A phenylalanine, flanked by leucines where two helices run side by side, is the landmark of this site on the addiction module toxin RelE from Gammaproteobacteria. The binder set against it was a 70-residue helical minibinder. Every structure and outcome here was predicted by computer, and none was measured.

Target sequence: MTTRLVIRKAAKQDLQQAFDYYQLCLPNLGHEFLLSVDAQMHAIQRMPKRYRQVYGVIRRAVVQRFPYYIYFIETEQLISVLAVLHARRAPASWQSR

Starting binder: GNGTLTKDEIREFVDRFKEENRGKSAAEIEAAAERALDALIERRELDPTSMQTLMVLIQLRAIVAAADNQ

Here is the predicted structure of the unmutated complex.
């Protein structure tokens, strides 16, 4: 049984911004980024508690090949992705996500 | 199918969409993208809450944005 995963609006915006950036860098690099994010989202769904809490209840997973973290929370029924941010960035506020 | 496109199917769909809409205005491409996404959801080839739907949406929006900058 795989817990349902949803991507909040702010995290969708993060993904769009990262995709657009990588597409300017090299052809198809944004596509490779999205595939790596997708693979990591599936890994999170299978074993969310494998990823330690780094800010209160918020957990963090690495996007393979890219310097990005996926930040998420887990409840009994749902995994919510709050942010997908470059490793050099810190979220300004979790409340706005 | 079963309401899920594979990564290869998504790539093929996005590539075909881009070719079919080559030379159109950003407004025309945006309208076409909305219709194409709605059709996939109506046919149950995408779940509107899935990551696959988000990947399609991001890539279609990028095509619209590219046309807008021409």

Each trial made one replacement in the reference, meaning the best binder up to that point. A replacement was carried forward only if it scored above the reference.

Trial 1 made Q59R in the binder's third helix, where the glutamine lay against target F19 and hydrogen-bonded to target H31. It scored below the reference. No reliable pose emerged, so a poor fit for the longer, charged side chain was only a guess.

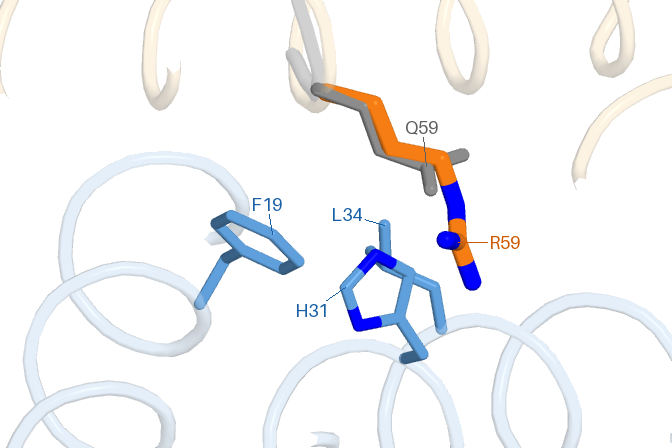
Q59R laid onto the reference pose near target F19, H31 and L34, with the old side chain gray, the new one orange and target residues blue. These views use one predicted model apiece and draw its polar contacts as dashes; the text follows the consensus of the predictions, so the two can differ.

Trial 2, L54F, replaced a third-helix leucine that touched target I7 and K12. This variant also scored below the reference. It could not be placed with confidence; perhaps the ring needed more room than was available.

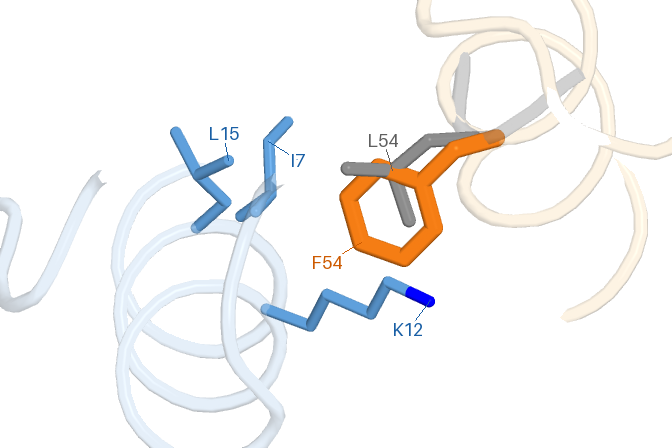
L54F beside target I7, K12 and L15.

In trial 3, L54A shortened that same leucine facing target I7 and K12. It scored above the reference and was kept. The alanine only grazed target K12 and L15, but the nearby binder loop engaged: D47 formed a salt bridge with target R4, T49 hydrogen-bonded to that arginine, and P48 made a backbone hydrogen bond with target K12. Binder I58 lost its backbone hydrogen bond with target Q16. Removing bulk probably let the loop settle onto the target.

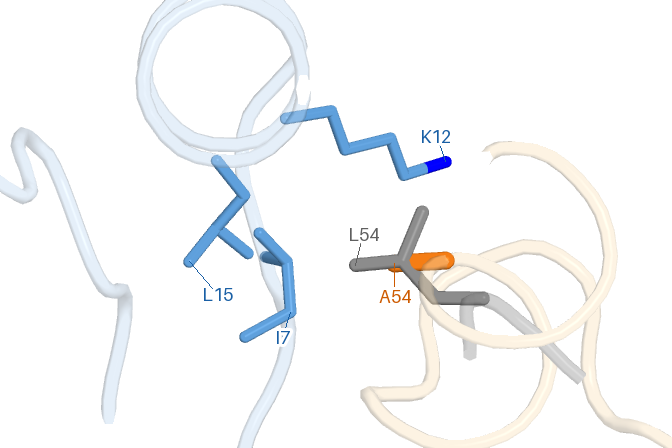
L54A beside target I7, K12 and L15.

Trial 4 tested I58Q, at a third-helix isoleucine nestled among target L15, Q16, F19 and L34. The result fell far below the reference. There was no dependable pose, but burying a polar amide among mostly greasy side chains would likely be costly.

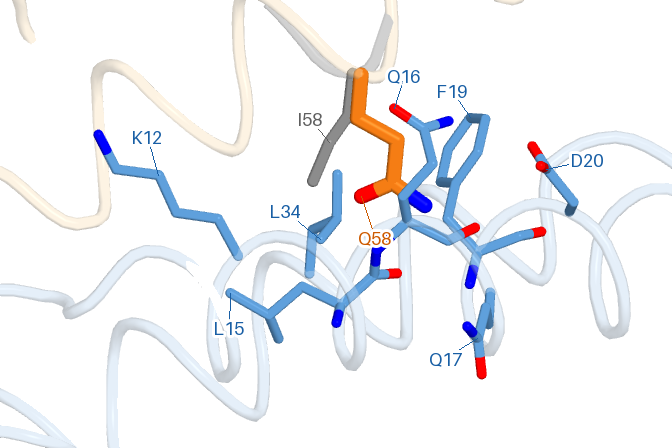
I58Q laid onto the reference pose, with target residues including L15, Q16, F19 and L34.

Trial 5 was R61K, further along the third helix, where the arginine just brushed target Q16. It scored about level with the reference, so arginine stayed. Lysine made the same light contact, and its similar reach and charge may explain the tie.

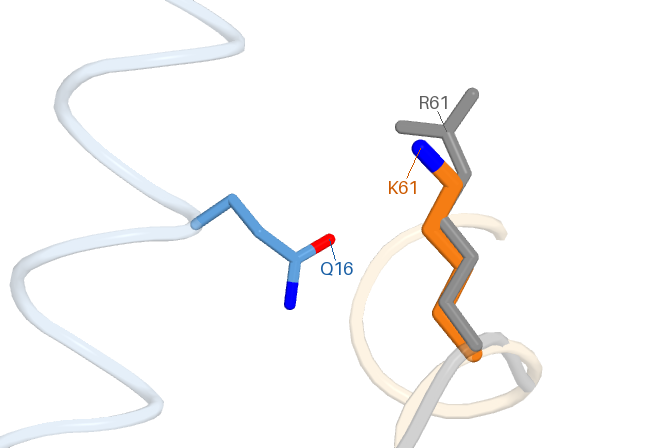
R61K next to target Q16.

Trial 6, I58Y, returned to the isoleucine held by target L15, Q16, F19 and L34. It scored far below the reference and gave no trustworthy pose. Tyrosine was presumably too large for a hollow that suited a compact, branched side chain.

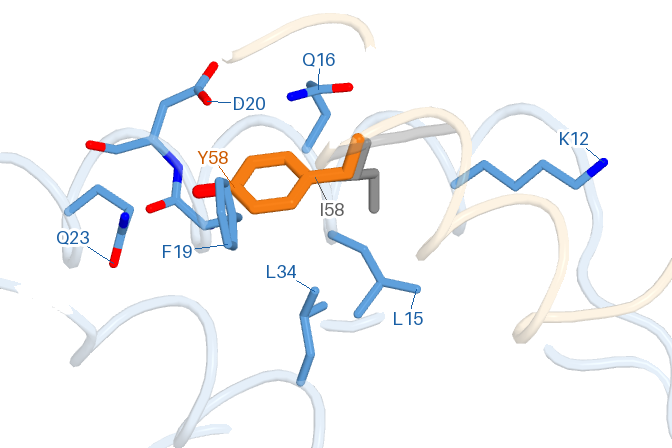
I58Y laid onto the reference pose, with target residues including L15, Q16, F19 and L34.

Trial 7 introduced T53V at a third-helix threonine with no consistent target contact. The variant scored far above the reference and took its place. Valine made no steady contact either, but binder Q52 gained a hydrogen bond to target D38 and binder I58 regained its backbone bond with target Q16, while binder P48 lost its bond with target K12. The effect looked indirect, perhaps through better packing within the binder.

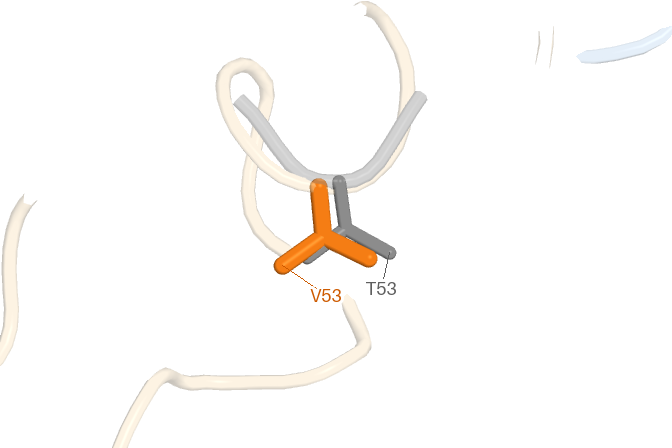
T53V, with no target residue near enough to be drawn.

Trial 8 moved to the binder's first helix with K7G, removing a lysine that rested on target L35. It came in below the reference. Glycine hardly reached that leucine, although binder M55 now touched it. Both the lost side-chain packing and glycine's tendency to loosen helices could have contributed.

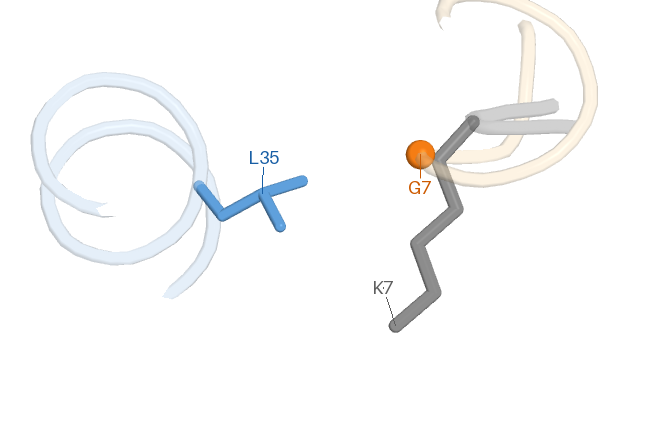
K7G next to target L35.

Trial 9 repeated Q59R on the updated reference, whose glutamine contacted target F19, H31 and L34 and hydrogen-bonded to the histidine. It scored far below the reference. Arginine kept only the packing on target H31. Binder P48 and R61 gained hydrogen bonds to the target, but T49, Q52 and I58 lost theirs. Leaving target F19 and L34 may have unsettled the helix's fit.

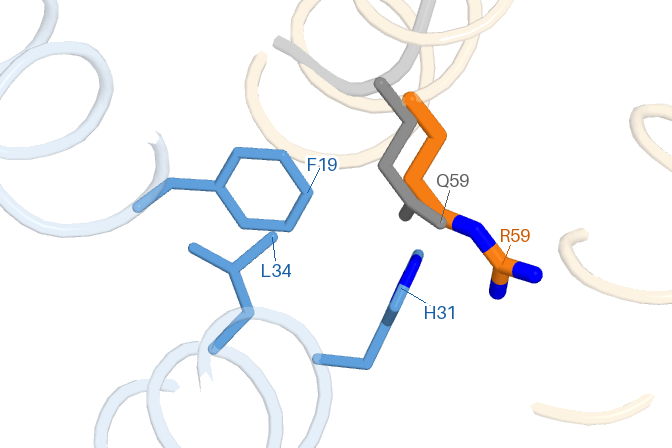
Q59R among target F19, H31 and L34.

In trial 10, A62M lengthened a third-helix alanine that sat against target F19. This landed far below the reference. Methionine still touched the ring and also reached target Q23, so the contacts did not explain the drop; crowding was one possibility.

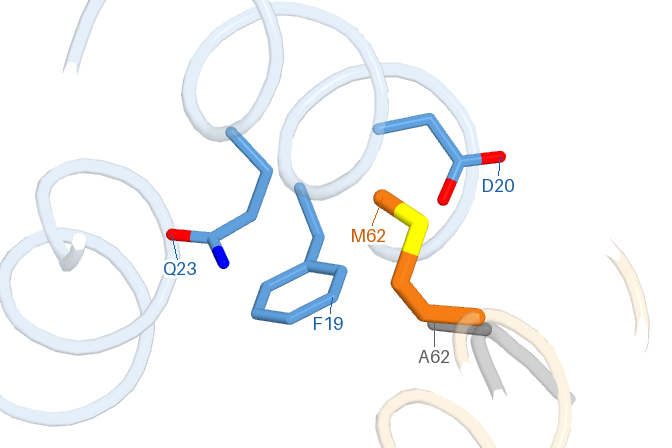
A62M near target F19, D20 and Q23.

Trial 11 made T49D in the binder loop. The threonine hydrogen-bonded to target R4, leaned on target V6 and paired backbone to backbone with target I7. The replacement scored above the reference and was carried forward. Aspartate kept both strand contacts and traded the hydrogen bond to target R4 for a salt bridge with target K12. A negative charge probably suited this basic patch.

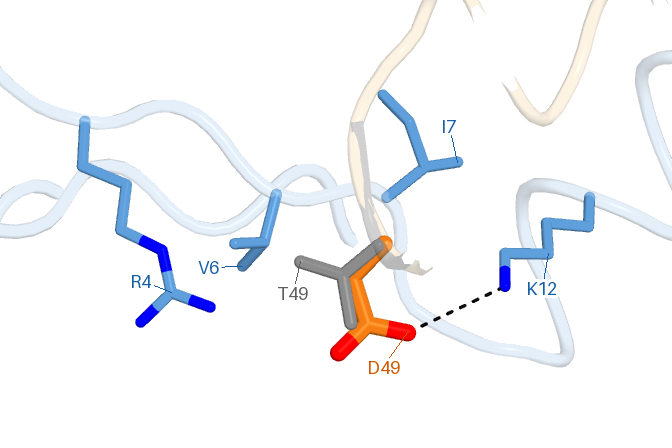
T49D with target R4, V6, I7 and K12.

Trial 12, R61M, replaced an arginine that by then packed against target Q16. It scored far below the reference. Methionine found no lasting contact, the pose shifted, and binder Q52 lost its hydrogen bond to target D38. Since lysine had been tolerated, the missing positive charge was a plausible cause.

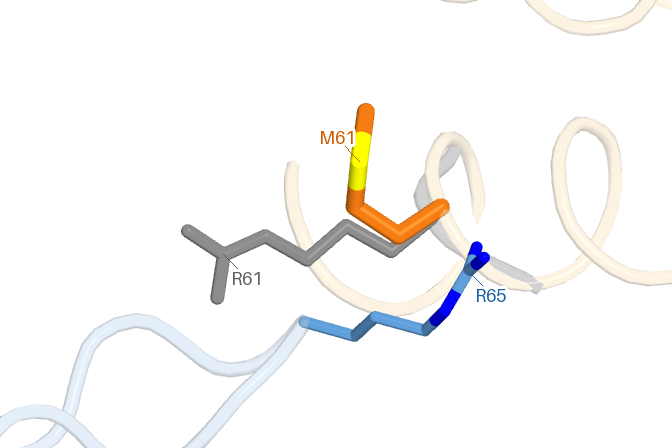
R61M near target R65, with the old binder laid onto the new pose.

Trial 13 tested M51W, at a third-helix methionine reaching among target I7, L15, V37, D38 and M41. The variant ended up far below the reference. Tryptophan kept those neighbors and added a hydrogen bond to target D38, but binder Q52 lost its own bond there and binder M55 came off target L34. The rigid ring likely fitted at its neighbors' expense.

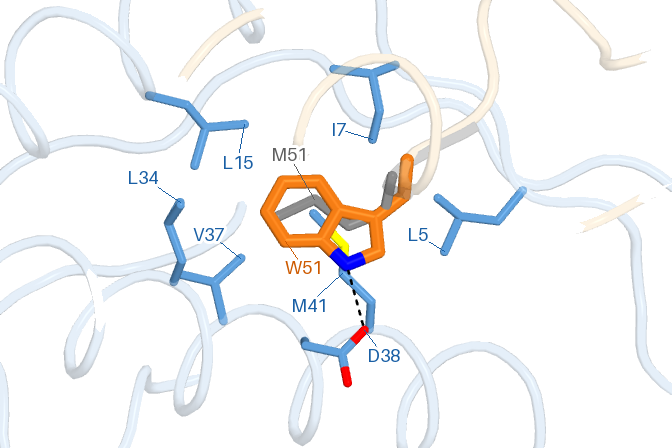
M51W among target residues including I7, L15, V37, D38 and M41.

In trial 14, R61E reversed the charge of the side chain lying on target Q16. It scored far below the reference. Glutamate only skimmed that glutamine, but so had lysine without penalty, which again suggested that charge mattered more than this contact.

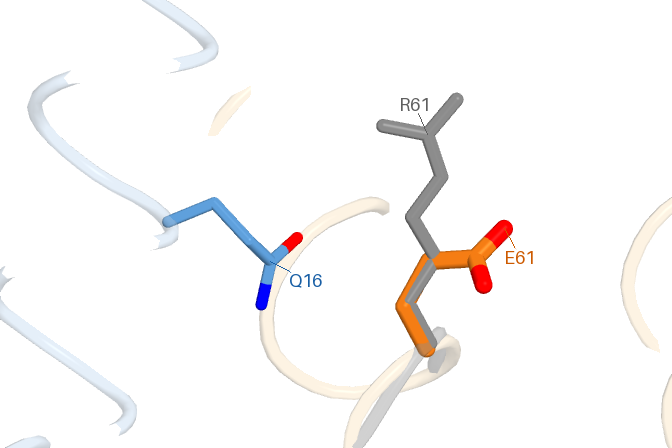
R61E next to target Q16.

Trial 15 was M55L, at a third-helix methionine lying across target L34 and D38. It finished far below the reference. Leucine touched the same residues, yet binder M51 and Q52 both lost contact with target D38. Its branching may have altered how the helix sat.

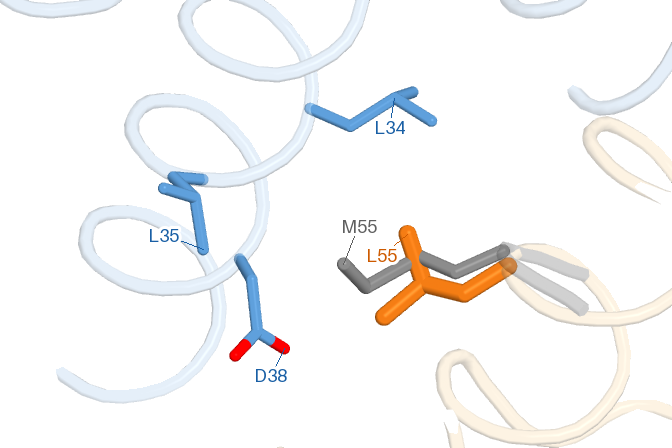
M55L beside target L34, L35 and D38.

Trial 16, M55F, put a ring in place of that methionine on target L34 and D38. This too scored far below the reference. Phenylalanine added target V37, binder K7 formed a salt bridge with target D38, and binder R11 reached target N28 and H31. However, binder D47 lost target R4, and binder D49 lost target V6 and I7. The added bulk seemed to tip the binder toward its first helix and lift the loop off the target's strand.

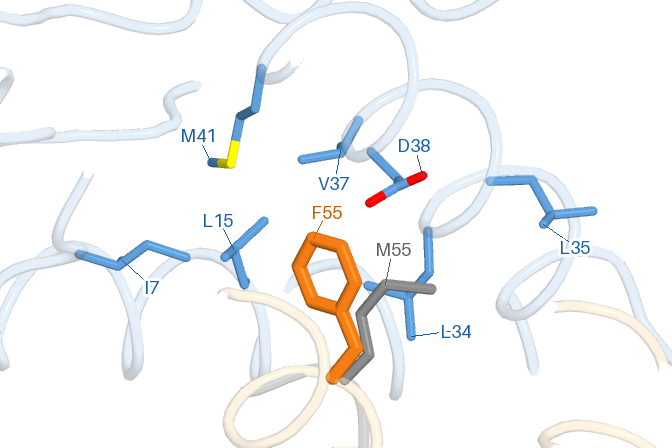
M55F among target residues including L34, V37 and D38.

Trial 17 tried Q59R with T49D now present, the glutamine still contacting target F19, H31 and L34. It scored below the reference. Arginine packed against and hydrogen-bonded to target H31, and the hydrogen bond with target Q16 passed from binder I58 to R61. Contact with target F19 and L34 was again missing, the likeliest cost.

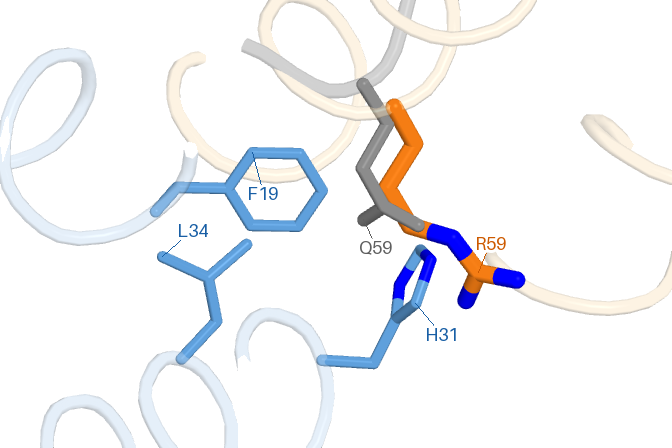
Q59R beside target F19, H31 and L34.

Trial 18, A54L, restored the starting leucine where alanine lightly touched target K12. It dropped far below the reference. No convincing pose was found, consistent with the idea that bulk here obstructed the loop's approach.

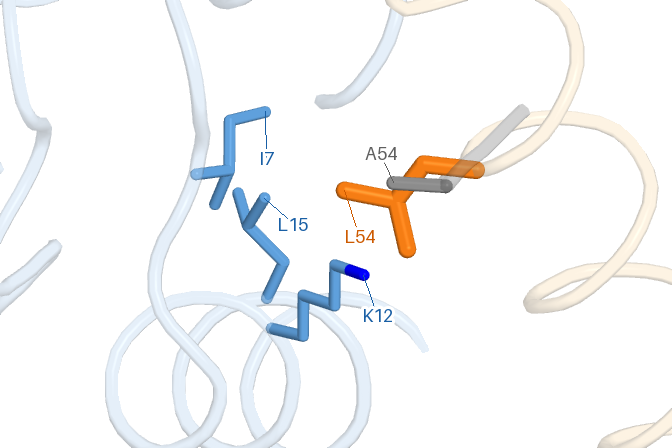
A54L beside target I7, K12 and L15.

Trial 19 made Q59L at the glutamine that packed against target F19, H31 and L34 and hydrogen-bonded to the histidine. It scored about even with the reference, and glutamine was retained. Leucine preserved the packing without that bond. At target Q16, binder R61 swapped packing for a hydrogen bond and binder I58 lost its backbone bond. Taken with the arginine results, this suggested that packing was the main job of binder position 59.

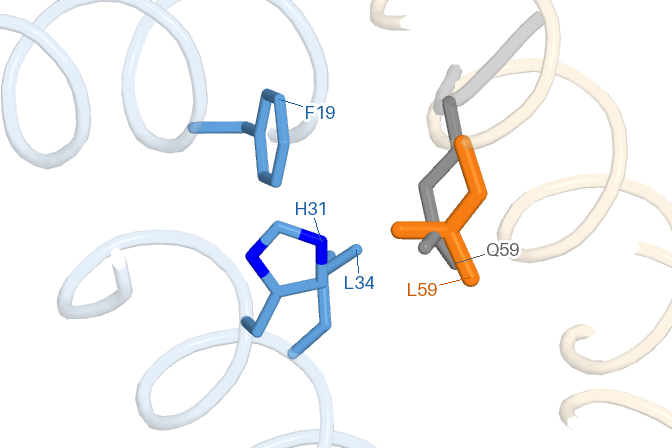
Q59L among target F19, H31 and L34.

The best design overall carried L54A, T53V and T49D. It scored far above the starting binder, and its interface was predicted with confidence.

Final binder: GNGTLTKDEIREFVDRFKEENRGKSAAEIEAAAERALDALIERRELDPDSMQVAMVLIQLRAIVAAADNQ

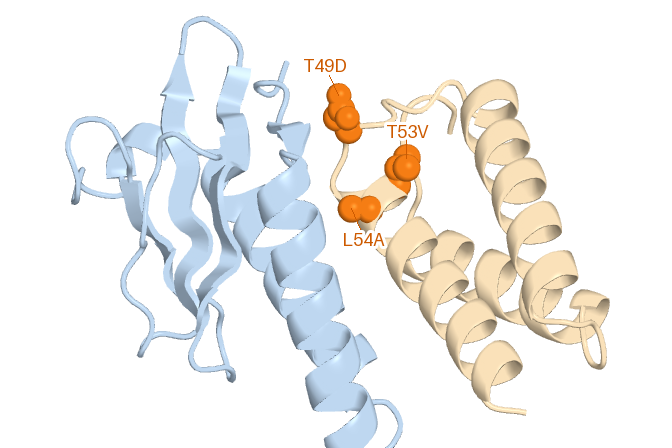
The whole final complex, with the target pale blue, the binder pale orange and side chains that differ from the start as orange spheres.

The predictions favored a binder helix with closely fitted hydrophobic side chains: M51 among target I7, L15, V37 and M41, M55 across target L34 and D38, I58 between target L15, F19 and L34, and a small A62 against target F19. Around that core, they preferred alanine at binder position 54, valine at 53, glutamine or leucine at 59, a positive charge at 61 and lysine over glycine at 7. Polar anchoring came from binder Q52 on target D38 and from an acidic binder loop, with D47 and D49 meeting target R4 and K12 and the backbone pairing with target I7. They disfavored extra bulk at binder positions 51, 54, 55, 58 and 62, leucine at 55, a polar residue at 58, arginine at 59 and loss of the positive charge at 61.